Side-chain substitutions in a nanobody designed against UPF0250 protein IMCC3088_1564

The target was UPF0250 protein IMCC3088_1564 from Pseudomonadota. The modelled site spanned its beta strands, one face of a helix and nearby loops.

Target sequence: MSQPEPPKIEFPCDYPVKILGRQCDHFETTIFEIVETHAPGFDRAQISRKVSREGTFCSLTITITATGEPQLAAMHQALMDSGLVNMVI

Starting nanobody sequence: QVQLVESGGGLVQAGGSLRLSCAASGRTSSIIAMGWFRQAQGKEREFVATIRRILGATYYTNSVKGRFTISRDDATNTVYLQMNSLKPEDTAIYYCAALDRRDINKGFFGDEFSYWGQGTQVTVSS

This is the structural model for those sequences.
């Protein structure tokens, strides 16, 4: 048996990002602005939106063209810095 | 497909520590996150911690922040949960879970995790 090796991600690629936060009037607009800044031209027709059972939280799944870890790191930091995001998967 | 095997559970006194391990094997190339959930007797399964494959970002449920640490060894496809300052309310079956990128839209959070281990019992006595 060969040694286990970590899987590698080749860039550029289509990469789904799930963004969770508290539902509020400007949650989606703010998230879309941040994602457009870091991944211009993402396909808005492919966005998946879900709401928690209690309606308190929202998730957005957005598929972007990921160009590398620096882009993903900058986008992740901007999402967390917004104050609206609890988790990015 | 993907198999998850947990280990490290057991009986420990309050204030003690345990380290859980979860080894992933099989076709893991599409796994984008792994994490731990727990289920106490008579309660619904609840989120404990996750670690994202890209960037290694970690997230915790509030009741374990500062006490539990999730980490990953990419060379071995193994995720760990270091549990410190254990309390009786941490008593539960702990499940390892893995998220396949193709399943990310199957639910809000938790329900989209594609693969699950059999669970390992953690019992914290007073």
């Amino acid at each position: 048996m060969s040694q286990p090796e970590p899987p590698k991600i080749e860039f550029p690629c289509d990469y789904p990002v799930k963004i969770l936060g508290r539902q509020c009037d400007h949650f989606e607009t703010t998230i879309f602005e941040i994602v457009e800044t870091h991944a211009p031209g993402f396909d808005r027709a492919q966005i998946s939106r879900k709401v928690s059972r209690e309606g308190t939280f929202c998730s957005l799944t957005i598929t972007i063209t990921a160009t590398g870890e620096p882009q993903l790191a900058a986008m992740h930091q901007a999402l967390m810095d917004s104050g609206l995001v609890n988790m990015v998967i | 497909q993907v198999q998850l095997v947990e280990s490290g559970g057991g009986l420990v006194q309050a204030g003690g520590s345990l380290r859980l391990s979860c080894a992933a094997s099989g076709r893991t190339s599409s796994i984008i996150a792994m994490g731990w959930f727990r289920q106490a007797q008579g309660k619904e399964r609840e989120f404990v911690a996750t670690i994202r494959r890209i960037l290694g970002a970690t997230y915790y449920t509030n009741s374990v922040k500062g006490r539990f640490t999730i980490s990953r060894d990419d060379a071995t496809n193994t995720v760990y949960l270091q549990m410190n300052s254990l309390k009786p309310e941490d008593t539960a079956i702990y499940y390892c879970a893995a998220l396949d990128r193709r399943d990310i839209n199957k639910g809000f959070f938790g329900d989209e995790f594609s693969y699950w281990g059999q669970g390992t019992q953690v019992t914290v006595s007073s």

The nanobody's CDR2 loop lay against the helix and the C-terminal strand, while CDR3 reached across the strands. Each mutant was made from the best design so far, the incumbent, and compared with it. All structures and binding effects here were computed, and would need experiments to confirm them.

1. The CDR3 substitutions Asn105Gly, Phe108Tyr and Glu112Ala raised predicted affinity, and all were kept. Tyr108 retained an aromatic ring against target Leu20, Ser52 and Phe57, while its backbone hydrogen bond moved from target Lys18 to Ser59. Gly105 gave up hydrogen bonds to target Ser48, Lys50 and Thr61, and Ala112 lost a salt bridge to target Lys18. Elsewhere, binder Glu44 gained a salt bridge to target Arg53. These mixed changes did not reveal which substitution helped.

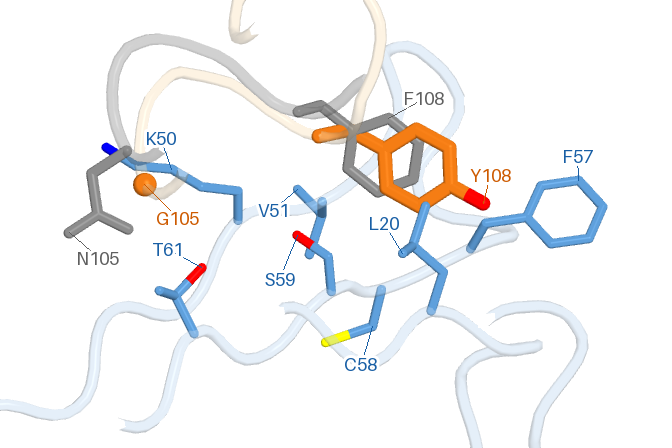
Phe108Tyr and Asn105Gly near target Leu20, Lys50, Phe57 and Thr61, with old side chains gray, new ones orange and target residues blue. Each close-up shows one of several predicted models, with close polar atoms joined by dashes; the text counts only contacts that most of the models share.

2. With Arg52Asn in CDR2 and Tyr108Ser in CDR3, predicted affinity fell sharply. Asn52 still touched target Ile89 and hydrogen-bonded to the backbone of target Val88. Ser108 kept the backbone bond to target Ser59 but lost all the packing that tyrosine had supplied, the likelier cause of the decline.

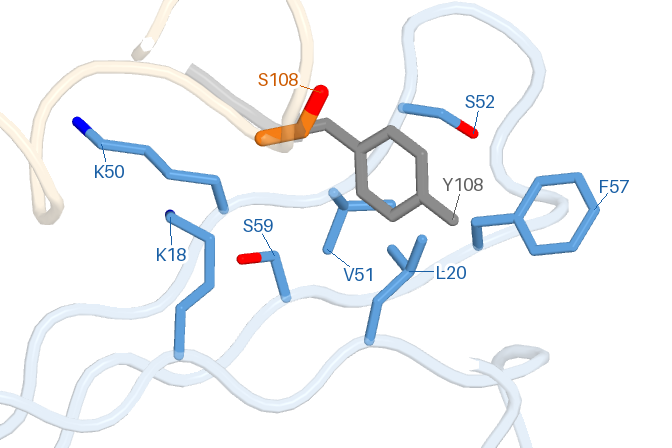
Tyr108Ser beside target Leu20, Ser52, Phe57 and Ser59.

3. Ile32His, alone in CDR1, gave a better predicted binder and joined the incumbent. Isoleucine had only grazed target Pro16, whereas histidine rested against target Tyr15 and Ile89. Its flat ring probably fitted this aromatic and aliphatic surface better than a branched chain did.

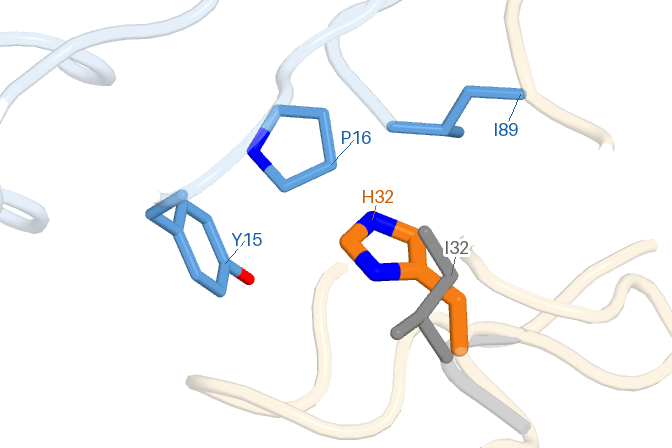
Ile32His with target Tyr15, Pro16 and Ile89.

4. The CDR3 pair Leu99Val and Gly107Asp had a strongly negative predicted effect. Val99 lost a marginal contact with target Ile89, Asp107 preserved the backbone hydrogen bond to target Lys18, and binder Ile104 left target Val17. These modest losses hardly explained the result. The loop may have needed glycine's small size or backbone freedom at position 107.

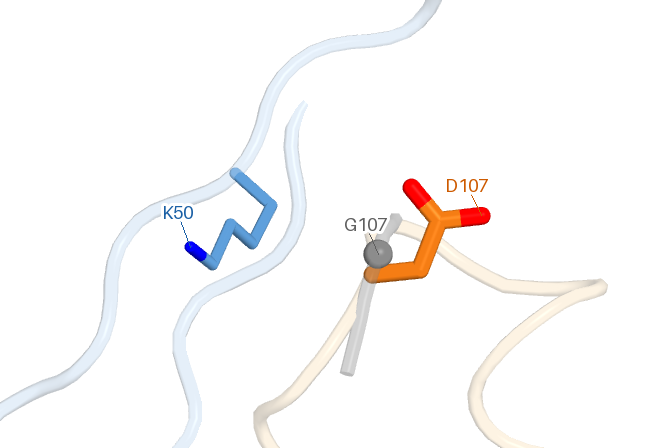
Gly107Asp near target Lys50.

5. Combining Leu55Asn in CDR2 with Ile104Tyr in CDR3 produced a much poorer predicted binder. Leu55 had lain against Glu69, Leu72 and Ala73 of the target helix, and Ile104 against target Pro16, Val17 and Lys18. The mutant could not be placed reliably, so its contacts were unknown. A polar amide on the helix or a bulky ring on the strand could each have been disruptive.

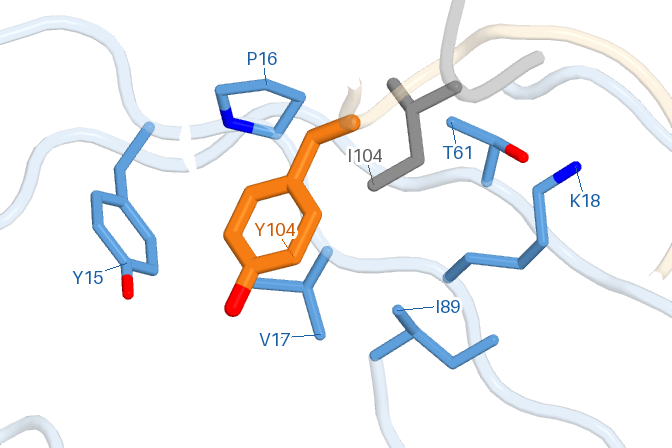
Ile104Tyr with target Pro16, Val17, Lys18 and Thr61.

6. The CDR2 mutant carrying Arg52Ile and Ala57Val outperformed the incumbent in silico and replaced it. Ile52 stayed against target Ile89 while giving up arginine's hydrogen bonds to target His76 and Val88. Val57 leaned on target His76, which alanine had scarcely reached, and binder Tyr59 exchanged contact with target Ile89 for Met80. Closer nonpolar packing may have outweighed the lost bonds, though neither substitution was tested alone.

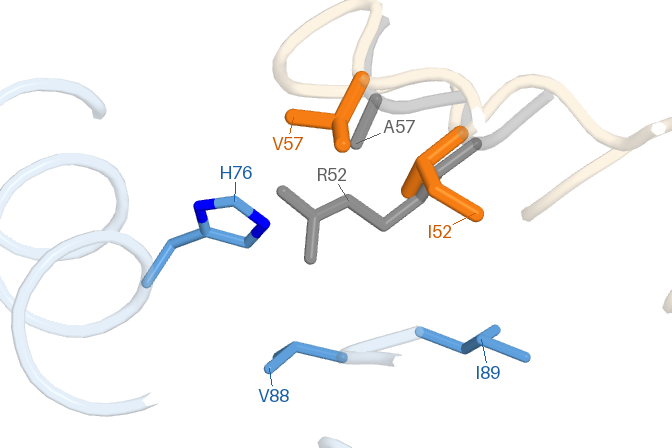
Arg52Ile and Ala57Val beside target His76, Val88 and Ile89.

7. Ser29Phe in CDR1, with Ile52Trp and Val57Leu in CDR2, left predicted affinity about the same, so the incumbent stayed. Phe29 and Leu57 met the same target residues as their predecessors, Pro7 and His76 respectively. Trp52 added a hydrogen bond to target Tyr15 and spread onto target Val17, His76 and Val88, while binder Tyr59 lost target Met80. Larger side chains and wider contact brought no net benefit.

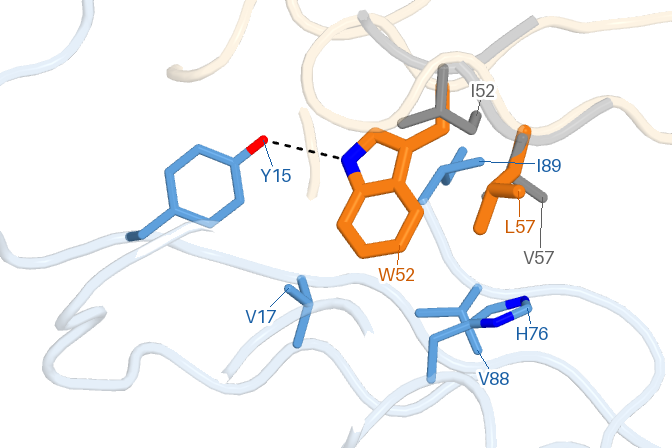
Ile52Trp and Val57Leu among target Tyr15, Val17, His76, Val88 and Ile89.

8. After Leu55Phe in CDR2 and Gly107Leu in CDR3, predicted affinity was far lower. In the incumbent, Leu55 sat on target Leu72 and Ala73, and the Gly107 backbone bonded to target Lys18. No dependable model of the mutant complex emerged, leaving crowding at either site as only a possible explanation.

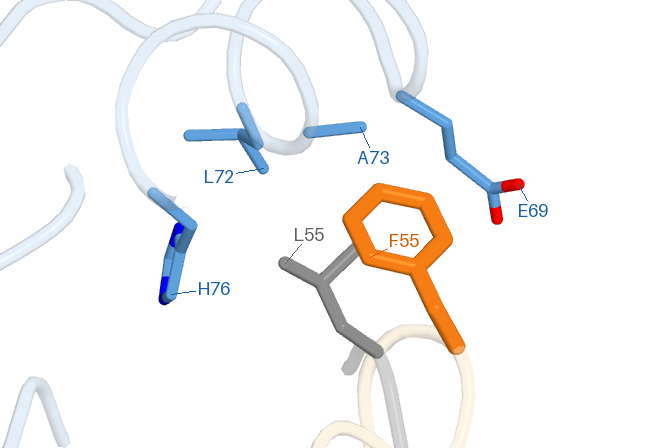
Leu55Phe with target Glu69, Leu72, Ala73 and His76.

9. Leu55Phe, now joined by Lys106Tyr and Gly107Asn in CDR3, underperformed in silico by a wide margin. Binder Lys106 had only brushed target Lys18, so it had little direct contact to lose. The mutant's placement was again uncertain. Suspicion fell on positions 55 and 107, shared with the previous mutant, without clearing Tyr106.

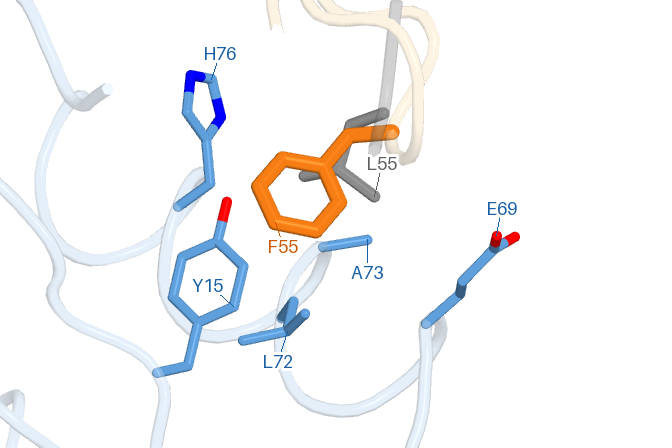
Leu55Phe near target Tyr15, Glu69, Leu72, Ala73 and His76.

10. The single substitution Leu55Ala made predicted affinity fall steeply. Leucine had covered Leu72 and Ala73 on the target helix, whereas alanine held no lasting contact. This isolated the importance of binder Leu55, most likely because its longer side chain buried a hydrophobic patch that a methyl group could not reach.

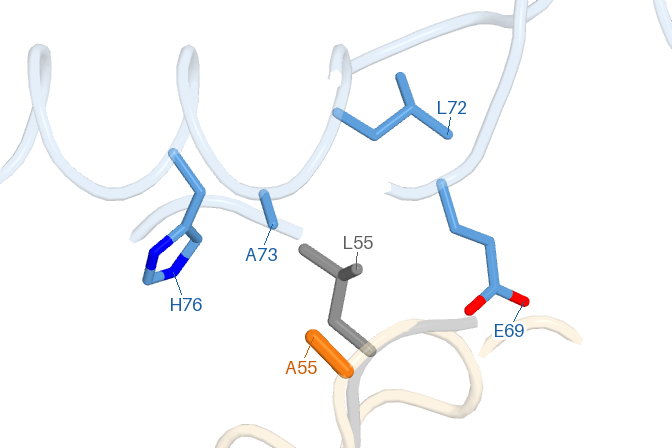
Leu55Ala opposite target Glu69, Leu72, Ala73 and His76.

11. For Arg53Trp in CDR2 with Arg101Ile and Tyr108Asn in CDR3, the predicted effect was negative. Trp53 lost a faint contact with target Pro7, while Ile101 kept target Pro16 and added Tyr15. Asn108 made a backbone hydrogen bond to target Lys18 but left the surface around target Leu20 and Phe57, probably the main cost.

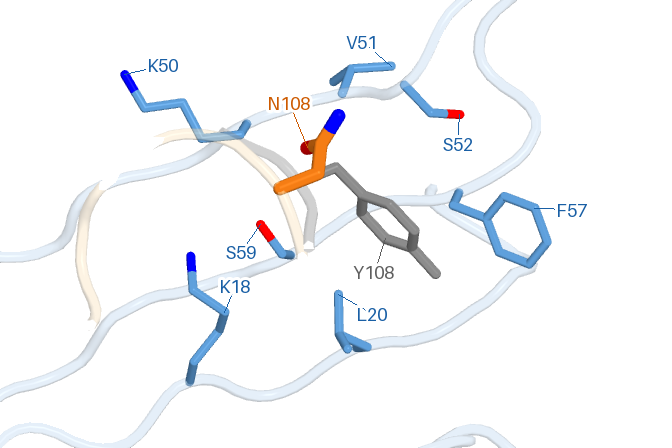
Tyr108Asn with target Lys18, Leu20, Phe57 and Ser59.

12. Ile54Val in CDR2 had an essentially neutral predicted effect and was not adopted. Valine maintained contact with target Ile9 and Glu69 and traded target Leu72 for Tyr15. This position apparently tolerated a slightly shorter branched hydrophobic side chain.

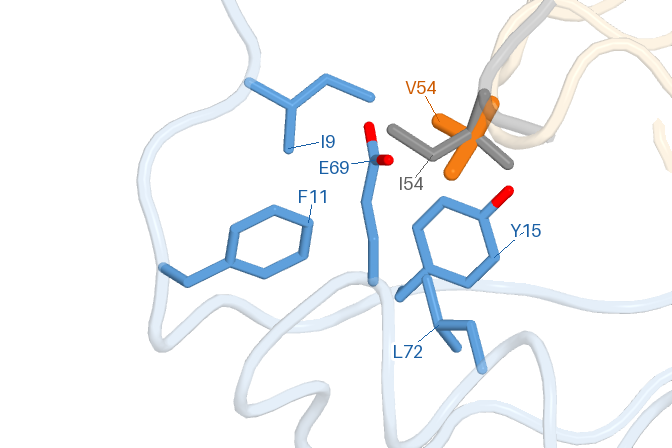
Ile54Val among target Ile9, Phe11, Tyr15, Glu69 and Leu72.

13. Arg53Tyr in CDR2, together with Leu99Phe and Tyr108Arg in CDR3, yielded a far poorer predicted binder. Tyr53 found no stable partner, although Phe99 settled against target Ile89. Arg108 merely skimmed target Lys50 in place of tyrosine's broad packing, and the salt bridge from binder Glu44 to target Arg53 disappeared. A flexible positive side chain was plausibly ill suited to a partly hydrophobic patch bordered by basic residues.

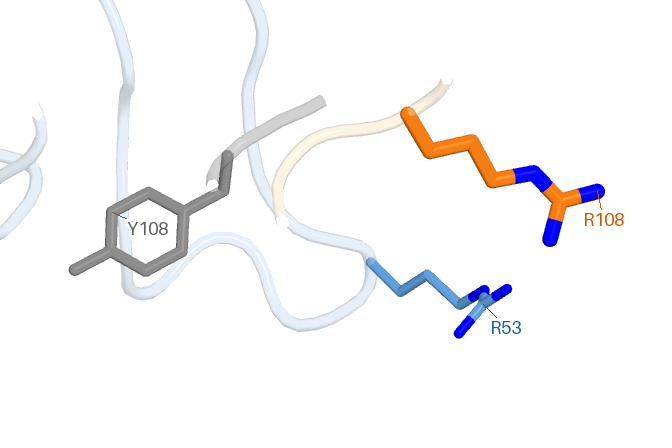
Tyr108Arg and target Arg53, with the old binder superimposed on the new pose.

14. Predicted affinity was lower with Tyr59His in CDR2 plus Leu99Ile and Tyr108Gln in CDR3. His59 kept the hydrogen bond to the backbone of target Val88 but lost the one to target His76. Ile99 remained marginal. Gln108 bonded to target Lys18 and Lys50 yet no longer covered target Leu20 and Phe57, and binder Glu44 lost its salt bridge. Either tyrosine replacement could have contributed.

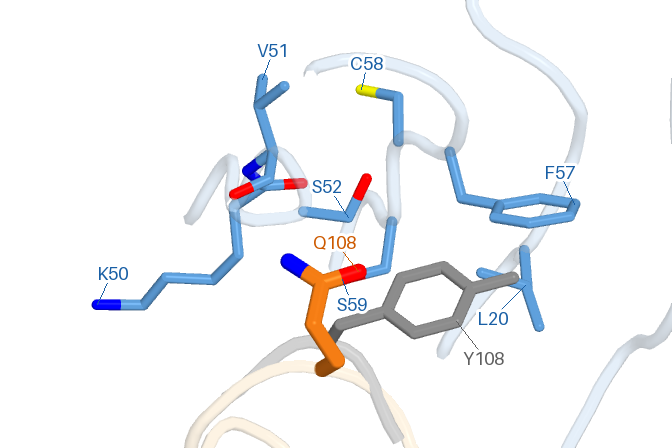
Tyr108Gln beside target Leu20, Lys50, Ser52 and Phe57.

15. On its own, Tyr108Arg had a large negative predicted effect. Arginine made no persistent contact, losing both the packing around target Leu20 and Phe57 and the backbone bond to target Ser59. Binder Glu44 also parted from target Arg53, and binder Ile54 from target Leu72. This substitution was thus sufficient for a loss like that of mutant 13.

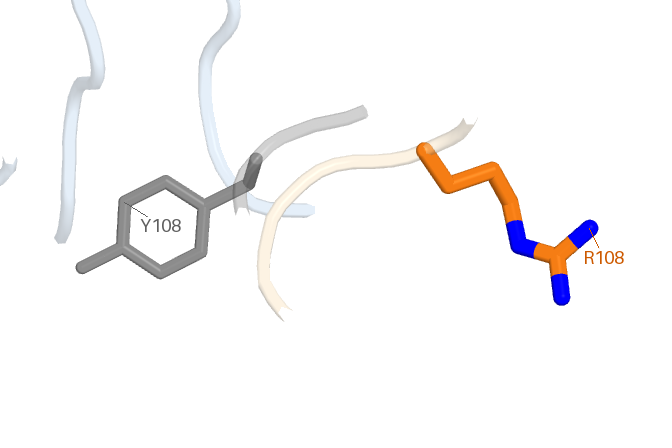
Tyr108Arg with the old binder superimposed on the new pose and no target residues drawn.

16. When CDR3 received Gly105Leu and Gly107Gln, predicted affinity fell markedly. Leu105 reached target Pro16, and Gln107 kept the backbone bond to target Lys18. However, binder Tyr108 lost target Leu20 and Ser52, while binder Phe109 picked up target Lys50, Val51 and Ser52. Adding side chains at these glycines seemed to have rearranged the loop's aromatic pair.

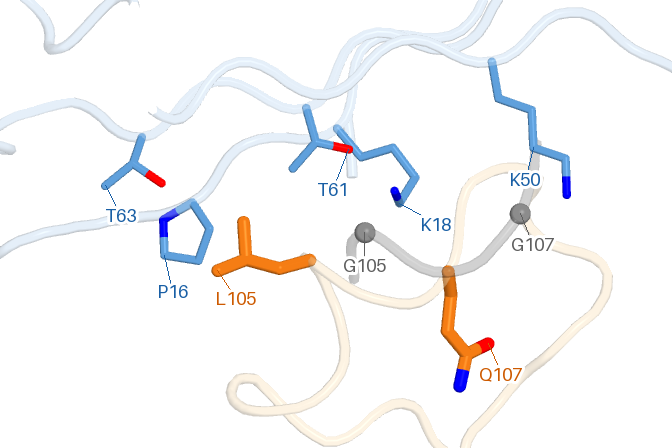
Gly105Leu and Gly107Gln near target Pro16, Lys18, Lys50 and Thr61.

17. A mutant with Ser29Gly, Ile52Thr and Leu99Phe, one in each CDR, underperformed in silico. Gly29 lost target Pro7, Thr52 stayed on target Ile89, and Phe99 engaged target Lys18 and Ile89. Binder His32 gained hydrogen bonds to the target backbone, but binder Glu44 lost its salt bridge and Tyr59 its contact with target Met80. The contacts pointed to no single cause.

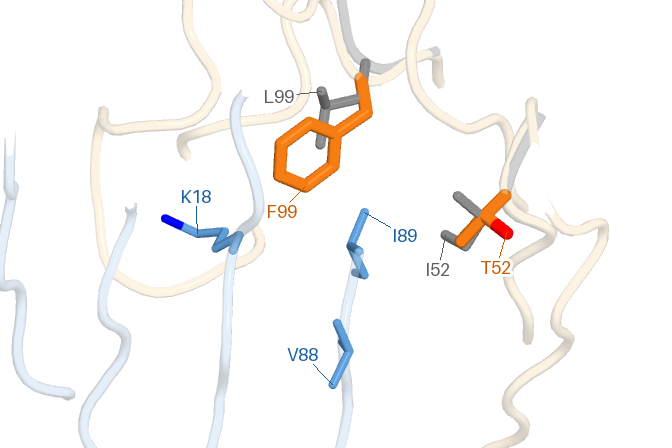
Ile52Thr and Leu99Phe with target Lys18, Val88 and Ile89.

18. Ser29Trp, Leu55Phe and Phe109Ile, again spanning the CDRs, gave much lower predicted affinity. Trp29 hardly reached target Pro7, while Phe55 still lay on the helix. Ile109 retained target Met87 but lost Leu20 and Ile89, and binder Tyr108 lost its backbone bond to target Ser59. Reduced packing on the strands was a plausible cause, although every mutant containing Phe55 had fared poorly.

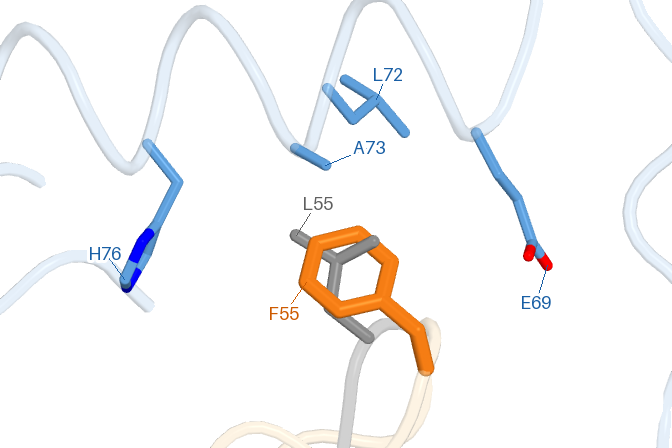
Leu55Phe alongside target Glu69, Leu72, Ala73 and His76.

The best design overall was mutant 6, a far better predicted binder than the starting nanobody, with a confidently modelled interface. It carried Ile32His, Arg52Ile, Ala57Val, Asn105Gly, Phe108Tyr and Glu112Ala.

Final nanobody sequence: QVQLVESGGGLVQAGGSLRLSCAASGRTSSIHAMGWFRQAQGKEREFVATIIRILGVTYYTNSVKGRFTISRDDATNTVYLQMNSLKPEDTAIYYCAALDRRDIGKGYFGDAFSYWGQGTQVTVSS

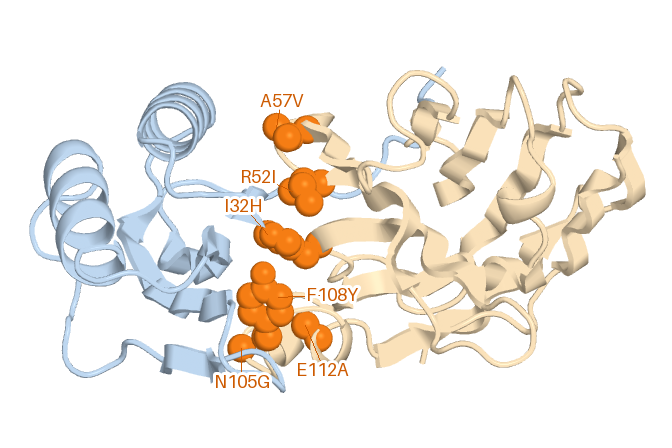
The whole final complex, with the target pale blue, the binder pale orange and side chains that differ from the start as orange spheres.

The predictions favored a binder that covered both the target's helix and its strands with well-fitted aliphatic and aromatic side chains. Single substitutions gave the clearest support to binder Leu55 on target Leu72 and Ala73, binder Tyr108 over target Leu20 and Phe57, and binder His32 against target Tyr15 and Ile89. Binder position 54 accepted either isoleucine or valine.

Evidence from combined substitutions was less direct. In the binder, it favored branched hydrophobic residues at 52, 57 and 104, tyrosine at 59 to hydrogen-bond with target His76 and Val88, phenylalanine at 109 to span target Leu20, Met87 and Ile89, and glycine at 105 and 107. The predictions argued against shortening Leu55 to alanine or placing arginine at 108. More tentatively, they disfavored asparagine or phenylalanine at 55, nonaromatic polar residues at 108, and every side chain tried in place of Gly107.